# Reading a nanobody's interface with a Pseudomonas lipoprotein

The starting design is a nanobody modeled against a Pseudomonas lipoprotein. Every structure and binding outcome here is computed, not measured.

Target: MLKAIGAAWLIATAVAVSGCAGDINKAPVTKQMRVSGDLEDVYYKLTAGAPSDSDCIKWIVRSAIYPKKGEFKIEYGPQSLSGPQIFSSIVGSRNGESVDLTMRDSTWIKNSPYIKAVSNYLESGVCR

Starting nanobody: EVQLVESGGGLVQAGGSLRLSCVASGITISFPYMAWYRQPPGNERDWVATIFGSLTDYADSVKGRFTVSRDNAKNTLYLQMNSLEPEDTATYYCWDATNDIWGQGTLVTVSS

Modelled complex:
Amino acid sequence: MLKAIGAAWLIATAVAVSGCAGDINKAPVTKQMRVSGDLEDVYYKLTAGAPSDSDCIKWIVRSAIYPKKGEFKIEYGPQSLSGPQIFSSIVGSRNGESVDLTMRDSTWIKNSPYIKAVSNYLESGVCR
Amino acid sequence: EVQLVESGGGLVQAGGSLRLSCVASGITISFPYMAWYRQPPGNERDWVATIFGSLTDYADSVKGRFTVSRDNAKNTLYLQMNSLEPEDTATYYCWDATNDIWGQGTLVTVSS
Repeated sequence: MLKAIGAAWLIATAVAVSGCAGDINKAPVTKQMRVSGDLEDVYYKLTAGAPSDSDCIKWIVRSAIYPKKGEFKIEYGPQSLSGPQIFSSIVGSRNGESVDLTMRDSTWIKNSPYIKAVSNYLESGVCR
Repeated sequence: EVQLVESGGGLVQAGGSLRLSCVASGITISFPYMAWYRQPPGNERDWVATIFGSLTDYADSVKGRFTVSRDNAKNTLYLQMNSLEPEDTATYYCWDATNDIWGQGTLVTVSS
């Protein structure tokens, strides 16, 4: 009997329950740092000035600097089948001759190694 | 269709070693955020290790004994488990957090 052909494919597609990382702006702060330097120099060091093909830059999904507000924002994550996912963020805020960094990780992932690697990069110059 | 298939589990004596594999198939994609979880008998799944690009992190209970690695050319994630203890007995799962895809698991039994 060939009557039941149409239902088999719906079962396969219903198994994949897609999760999302959620709004990174509402994610918990996992680390705070203060870095010497002006806003634009710190932003450059974390973006175009970072070692190419390193894990400190290649996962940047979006970055922007807002000199008038004295801040920048960098969002990190992988490309999924349905588009980019944002798993971590760094917000830099000008504080005199320093920049205060606020680092957030999505609760979707456990112990994101990215924030650790960027922190090591800022402290020692090695992206690990 | 993307699938994750674990293998390499089995029975091993305490102090021994095993290497688990997780083979991805279906499409050629980057798996920059992958993890290993384990479920001990009668318990919930516990996080074991994470890999993101070349970056790794581990649960305190396995640090120094377990190593996660990835071979992108083979679409394969590995978990090298050394100095195994009876408490490591569990079904081990790999997880693609990026796409929210789990494998079916491979059983590891560590006997004293």

Numbering is sequential along each chain. Nanobody Tyr33 in CDR1 rests on target Phe87 and Ile109. In CDR2, Phe52 and Leu55 cover the target's helical Pro113 and Tyr114, while Asp57 pairs with target Lys116. CDR3 meets target loops at Leu81 and Trp108.

Each mutant is built on the baseline, the best design so far, and compared with it. Replacements are all in the nanobody and carry forward only where stated.

## Asparagine 99 to valine, aspartate 100 to leucine

Q: Is this mutant predicted to bind worse than the baseline?

A: Yes, far worse, with no reliable pose. In the baseline's CDR3, Asn99 hydrogen-bonds to target Leu81's backbone and Asp100 lies against target Gly19 and Trp108. Two greasy side chains may suit this loop edge poorly.

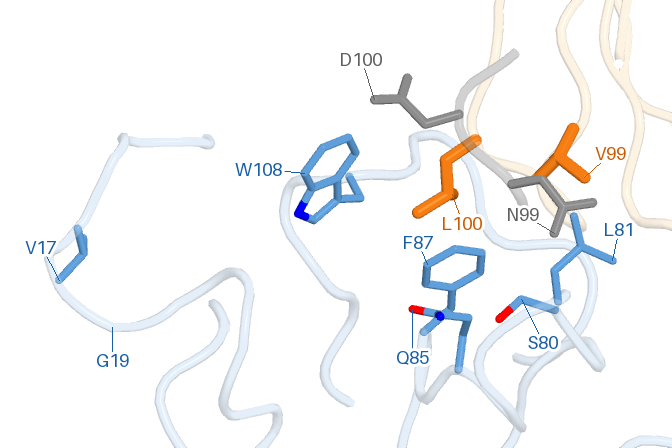
Valine 99 and leucine 100 near target Leu81 and Trp108, with old side chains gray, new ones orange and target residues blue. Throughout, dashed lines are the polar contacts of just the one model drawn; the description keeps to bonds found in a majority of the models.

## Aspartate 57 to tyrosine, alanine 97 to tyrosine

Q: Determine whether predicted binding rises.

A: No, it falls sharply, and placement becomes uncertain. Tyrosine cannot reproduce Asp57's salt bridge to target Lys116. A ring at 97 may also disturb CDR3's backbone hydrogen bond to target Trp108.

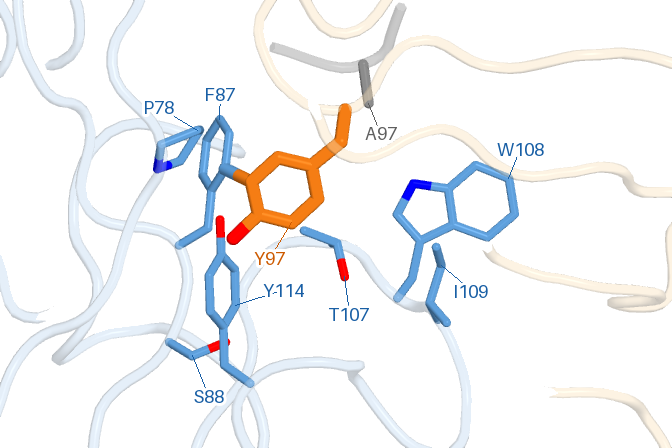
Alanine 97 to tyrosine, near target Phe87 and Trp108.

## Proline 32 to lysine, threonine 56 to methionine

Q: Tell me if this pair compromises predicted binding.

A: Yes, severely, leaving no dependable pose. Baseline Pro32 rests on target Trp59 and Pro78, while Thr56 only grazes target Pro113. Trading rigid proline for flexible, charged lysine may unsettle CDR1.

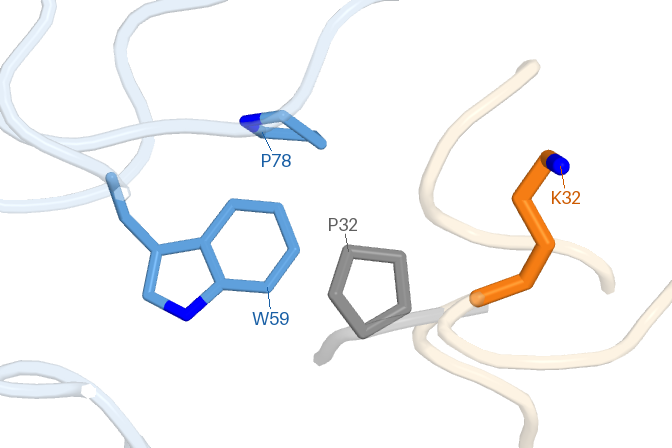
Proline 32 to lysine, near target Trp59 and Pro78.

## Phenylalanine 31 to aspartate, phenylalanine 52 to valine

Q: Is this mutant expected to bind worse than the baseline?

A: No, it is far better and becomes the baseline. Phe31 has no stable contact, whereas Asp31 forms a salt bridge with target Lys58 and touches Trp59. Val52 keeps phenylalanine's target partners: Trp59, Pro113 and Tyr114.

Nanobody Pro32 loses its packing, but Tyr33 gains target Tyr114 and Ala97 gains target Phe87. The new charge pair and smaller hydrophobe may let the nanobody seat better, though their contributions cannot be separated.

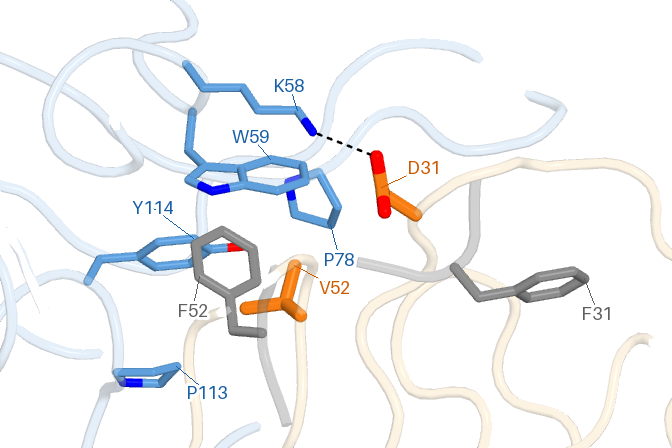
Aspartate 31 and valine 52, near target Lys58, Trp59 and Tyr114.

## Isoleucine 27 to histidine, asparagine 99 to glutamine

Q: Determine whether modeled binding rises.

A: Yes, it rises, and this mutant becomes the baseline. Position 27 in CDR1 has no lasting target contact before or after. Gln99 gives up asparagine's hydrogen bond and only brushes target Leu81, while Thr98 leaves target Pro78. These contacts do not explain the gain.

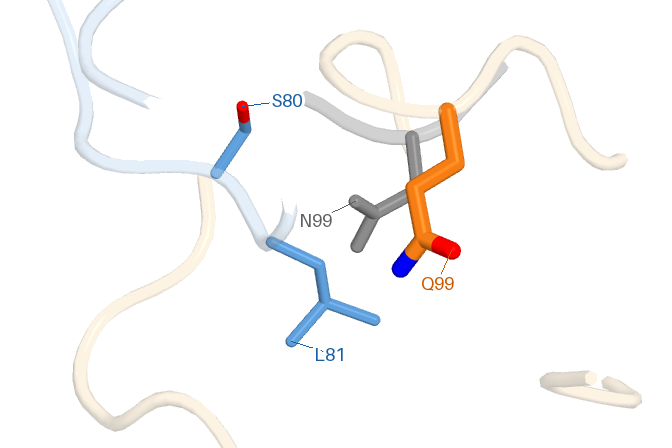
Asparagine 99 to glutamine, near target Ser80 and Leu81.

## Serine 54 to glycine, leucine 55 to phenylalanine

Q: Tell me if these replacements compromise predicted binding.

A: Yes, greatly, and no clear pose emerges. Baseline Ser54 only skims target Asp55, but Leu55 nestles among target Asp55, Pro113, Tyr114, Ala117 and Arg128. A flat ring may fit there poorly, and glycine may loosen CDR2.

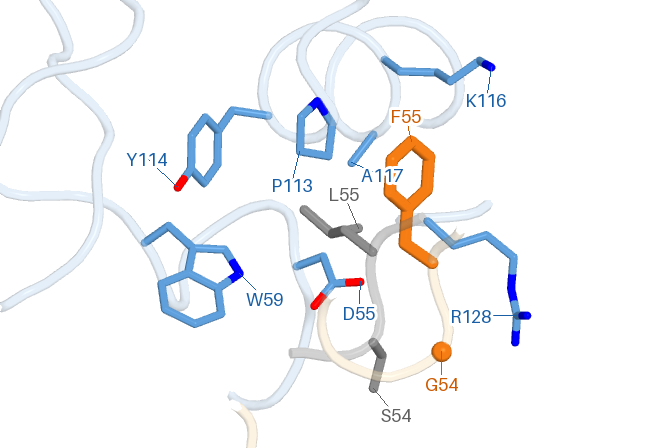
Glycine 54 and phenylalanine 55, near target Asp55, Tyr114 and Arg128.

## Glycine 53 to alanine, threonine 98 to lysine

Q: Is this mutant's predicted binding worse than the baseline's?

A: Yes, much worse, without a trustworthy pose. Baseline Gly53 grazes target Trp59, while Thr98 touches target Ser80 and makes a backbone hydrogen bond to Gln85. Alanine may strain CDR2, or lysine may crowd the target loop.

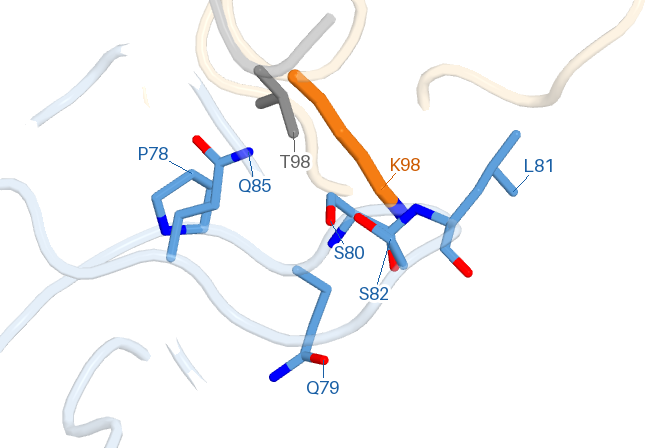
Threonine 98 to lysine, overlaid on the baseline pose near target Ser80 and Gln85.

## Valine 52 to serine, threonine 56 to tyrosine

Q: Determine whether expected binding rises.

A: No, it drops steeply. Ser52 hydrogen-bonds to target Tyr114 but loses valine's packing on Trp59 and Pro113. Tyr56 loses threonine's backbone hydrogen bond to target Lys116, barely reaching it and Arg128. The new polar bond seems poor compensation on this hydrophobic patch.

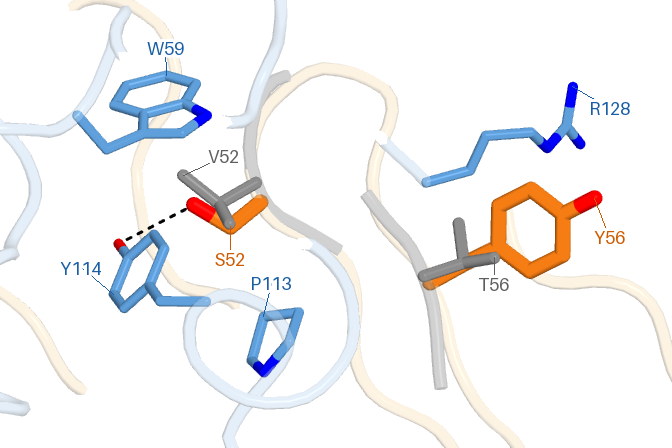
Serine 52 and tyrosine 56, near target Trp59, Tyr114 and Arg128.

## Tyrosine 33 to valine, aspartate 57 to glutamate

Q: Tell me if this pair compromises modeled binding.

A: Yes, badly, and the pose is unresolved. Baseline Tyr33 spans target Pro78, Phe87, Ile109, Pro113 and Tyr114, probably beyond valine's reach. Glu57 keeps the charge that pairs with target Lys116, but its extra length may misplace it.

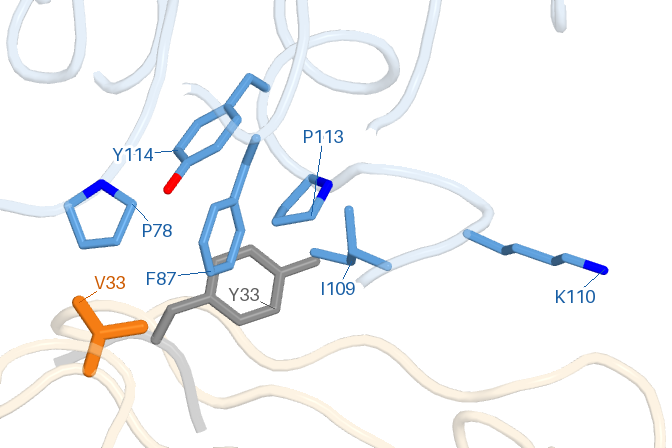
Tyrosine 33 to valine, near target Phe87, Ile109 and Tyr114.

## Valine 52 to phenylalanine, alanine 97 to valine

Q: Is this mutant predicted to trail the baseline?

A: Yes, by far, with no convincing placement. It restores the starting ring beside target Trp59 and enlarges Ala97, which sits against target Phe87. Phe52 is accommodated in the starting design, so the combination may be what crowds the interface.

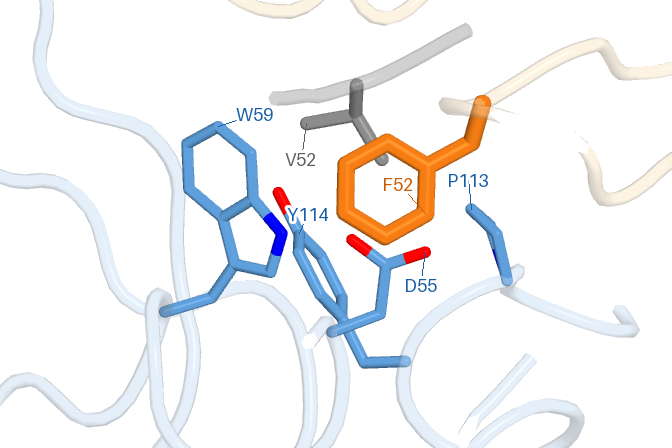
Valine 52 to phenylalanine, near target Trp59, Pro113 and Tyr114.

## Aspartate 31 to glycine, tyrosine 33 to phenylalanine

Q: Determine whether computed binding rises.

A: No, it falls a long way. Gly31 forfeits the salt bridge to target Lys58 and contact with Trp59. Phe33 keeps tyrosine's packing except on target Pro78. Nanobody Pro32 regains its contacts, but Ala97 and Thr98 lose their backbone hydrogen bonds, suggesting a shift across the interface.

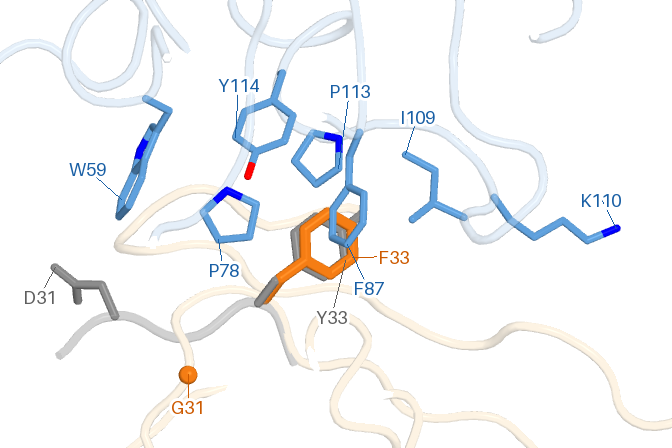
Glycine 31 and phenylalanine 33, near target Trp59, Pro78 and Phe87.

## Aspartate 57 to glutamine, alanine 97 to isoleucine

Q: Tell me if these replacements compromise expected binding.

A: Yes, it weakens. Neutral Gln57 touches target Asn111 and Lys116 without the salt bridge. Ile97 packs against target Phe87 and Trp108 but loses the backbone hydrogen bond to Trp108. Added packing apparently cannot repay these polar losses.

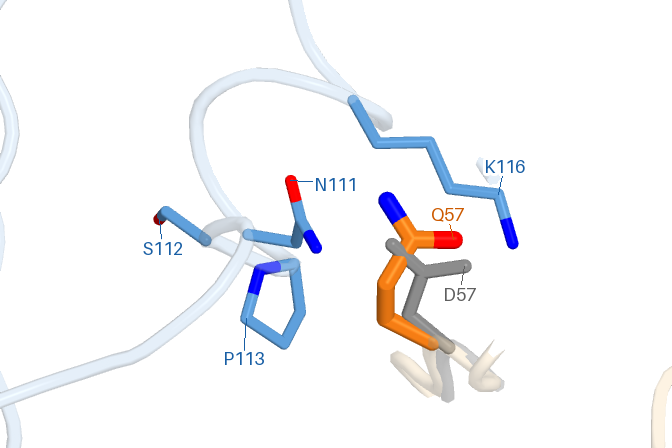
Aspartate 57 to glutamine, near target Asn111 and Lys116.

## Leucine 55 to phenylalanine, tyrosine 58 to serine

Q: Is this mutant expected to bind worse than the baseline?

A: Yes, far worse. Phe55 trades target Asp55 and Tyr114 for Trp59 and Lys116, and nanobody Val52 also loses Tyr114. Nanobody position 58 has no steady contact either way. The ring may displace CDR2, though Tyr58 could matter indirectly.

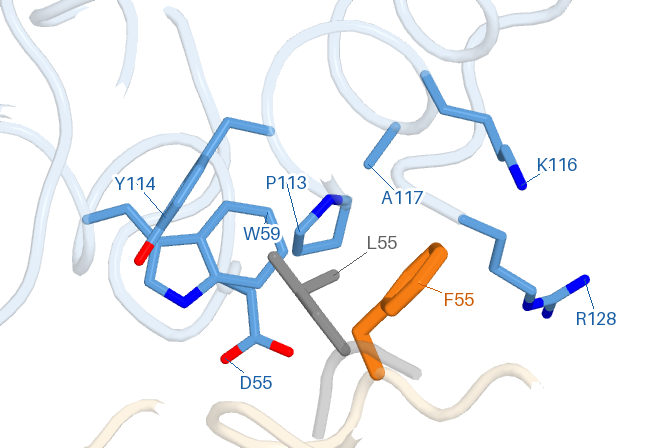
Leucine 55 to phenylalanine, near target Trp59, Tyr114 and Lys116.

## Leucine 55 to arginine, aspartate 57 to threonine

Q: Determine whether predicted binding rises.

A: No, it plunges, and no pose is credible. Arginine brings positive charge to leucine's largely nonpolar site near target Lys116 and Arg128, while threonine removes the acid that pairs with Lys116. Repulsion may contribute.

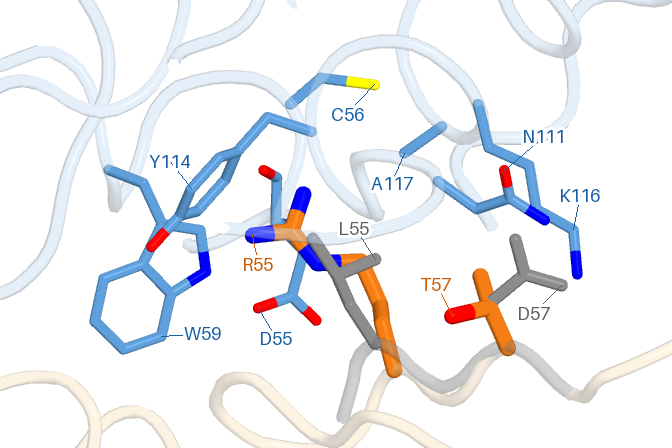
Arginine 55 and threonine 57, overlaid on the baseline pose near target Tyr114 and Lys116.

## Alanine 97 to isoleucine, threonine 98 to asparagine

Q: Tell me if this pair compromises computed binding.

A: Yes, heavily. Ile97 again packs on target Phe87 and Trp108 without the backbone hydrogen bond. Asn98 bonds to target Gln79's backbone, abandoning threonine's contacts with Ser80 and Gln85. CDR3 seems to depend on its backbone anchors.

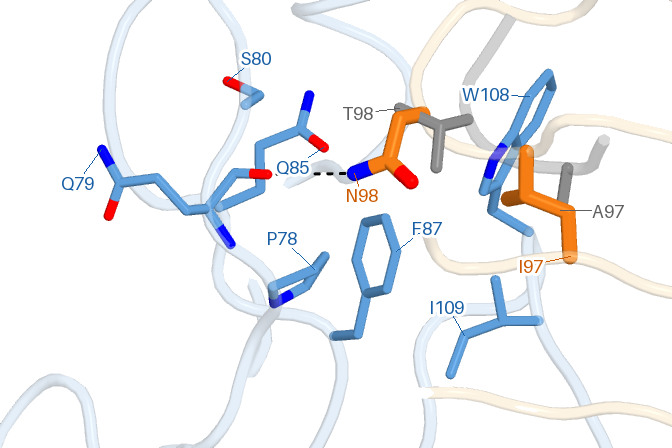
Isoleucine 97 and asparagine 98, near target Gln79, Gln85 and Trp108.

## Leucine 55 to histidine, aspartate 57 to tyrosine

Q: Is this mutant predicted to bind worse than the baseline?

A: Yes, much worse, with its placement in doubt. Polar histidine probably mimics leucine poorly against target Pro113, Tyr114 and Ala117, and tyrosine cannot balance target Lys116's charge.

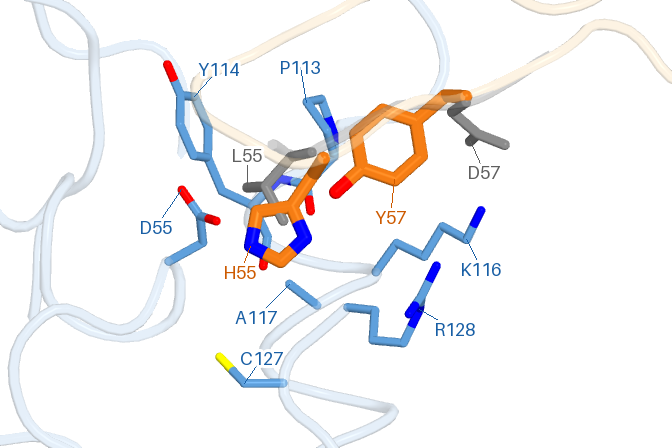
Histidine 55 and tyrosine 57, overlaid on the baseline pose near target Tyr114 and Lys116.

## The best design and what the target wants

The best design carries isoleucine 27 to histidine, phenylalanine 31 to aspartate, phenylalanine 52 to valine and asparagine 99 to glutamine. It is predicted to bind far better than the start, with a confidently modeled interface.

Final nanobody: EVQLVESGGGLVQAGGSLRLSCVASGHTISDPYMAWYRQPPGNERDWVATIVGSLTDYADSVKGRFTVSRDNAKNTLYLQMNSLEPEDTATYYCWDATQDIWGQGTLVTVSS

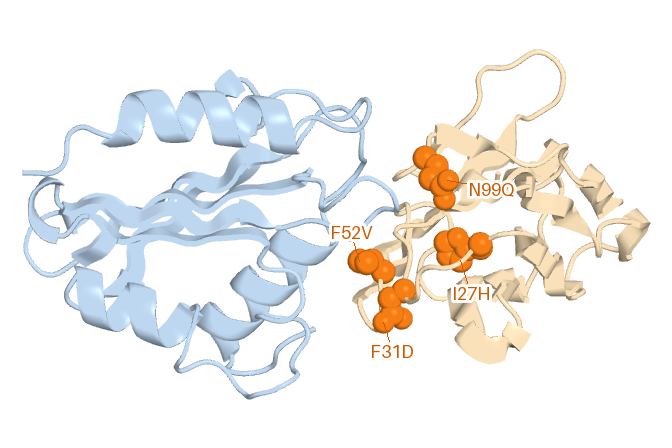
The final complex, with the target pale blue, the nanobody pale orange and side chains differing from the start as orange spheres.

Because replacements come in pairs, individual preferences remain inferences. The predictions favor a hydrophobic center: nanobody Tyr33 across target Phe87 and Ile109, with aliphatic Val52 and Leu55 on target Pro113 and Tyr114. They favor short acids on either side, Asp31 for target Lys58 and Asp57 for target Lys116. Compact nanobody residues Thr56, Ala97 and Thr98 supply backbone hydrogen bonds to target Lys116, Trp108 and Gln85, respectively.

The predictions argue against losing either acid, shrinking Tyr33, making position 52 polar, placing rings or positive charge at 55, and enlarging 56, 97 or 98.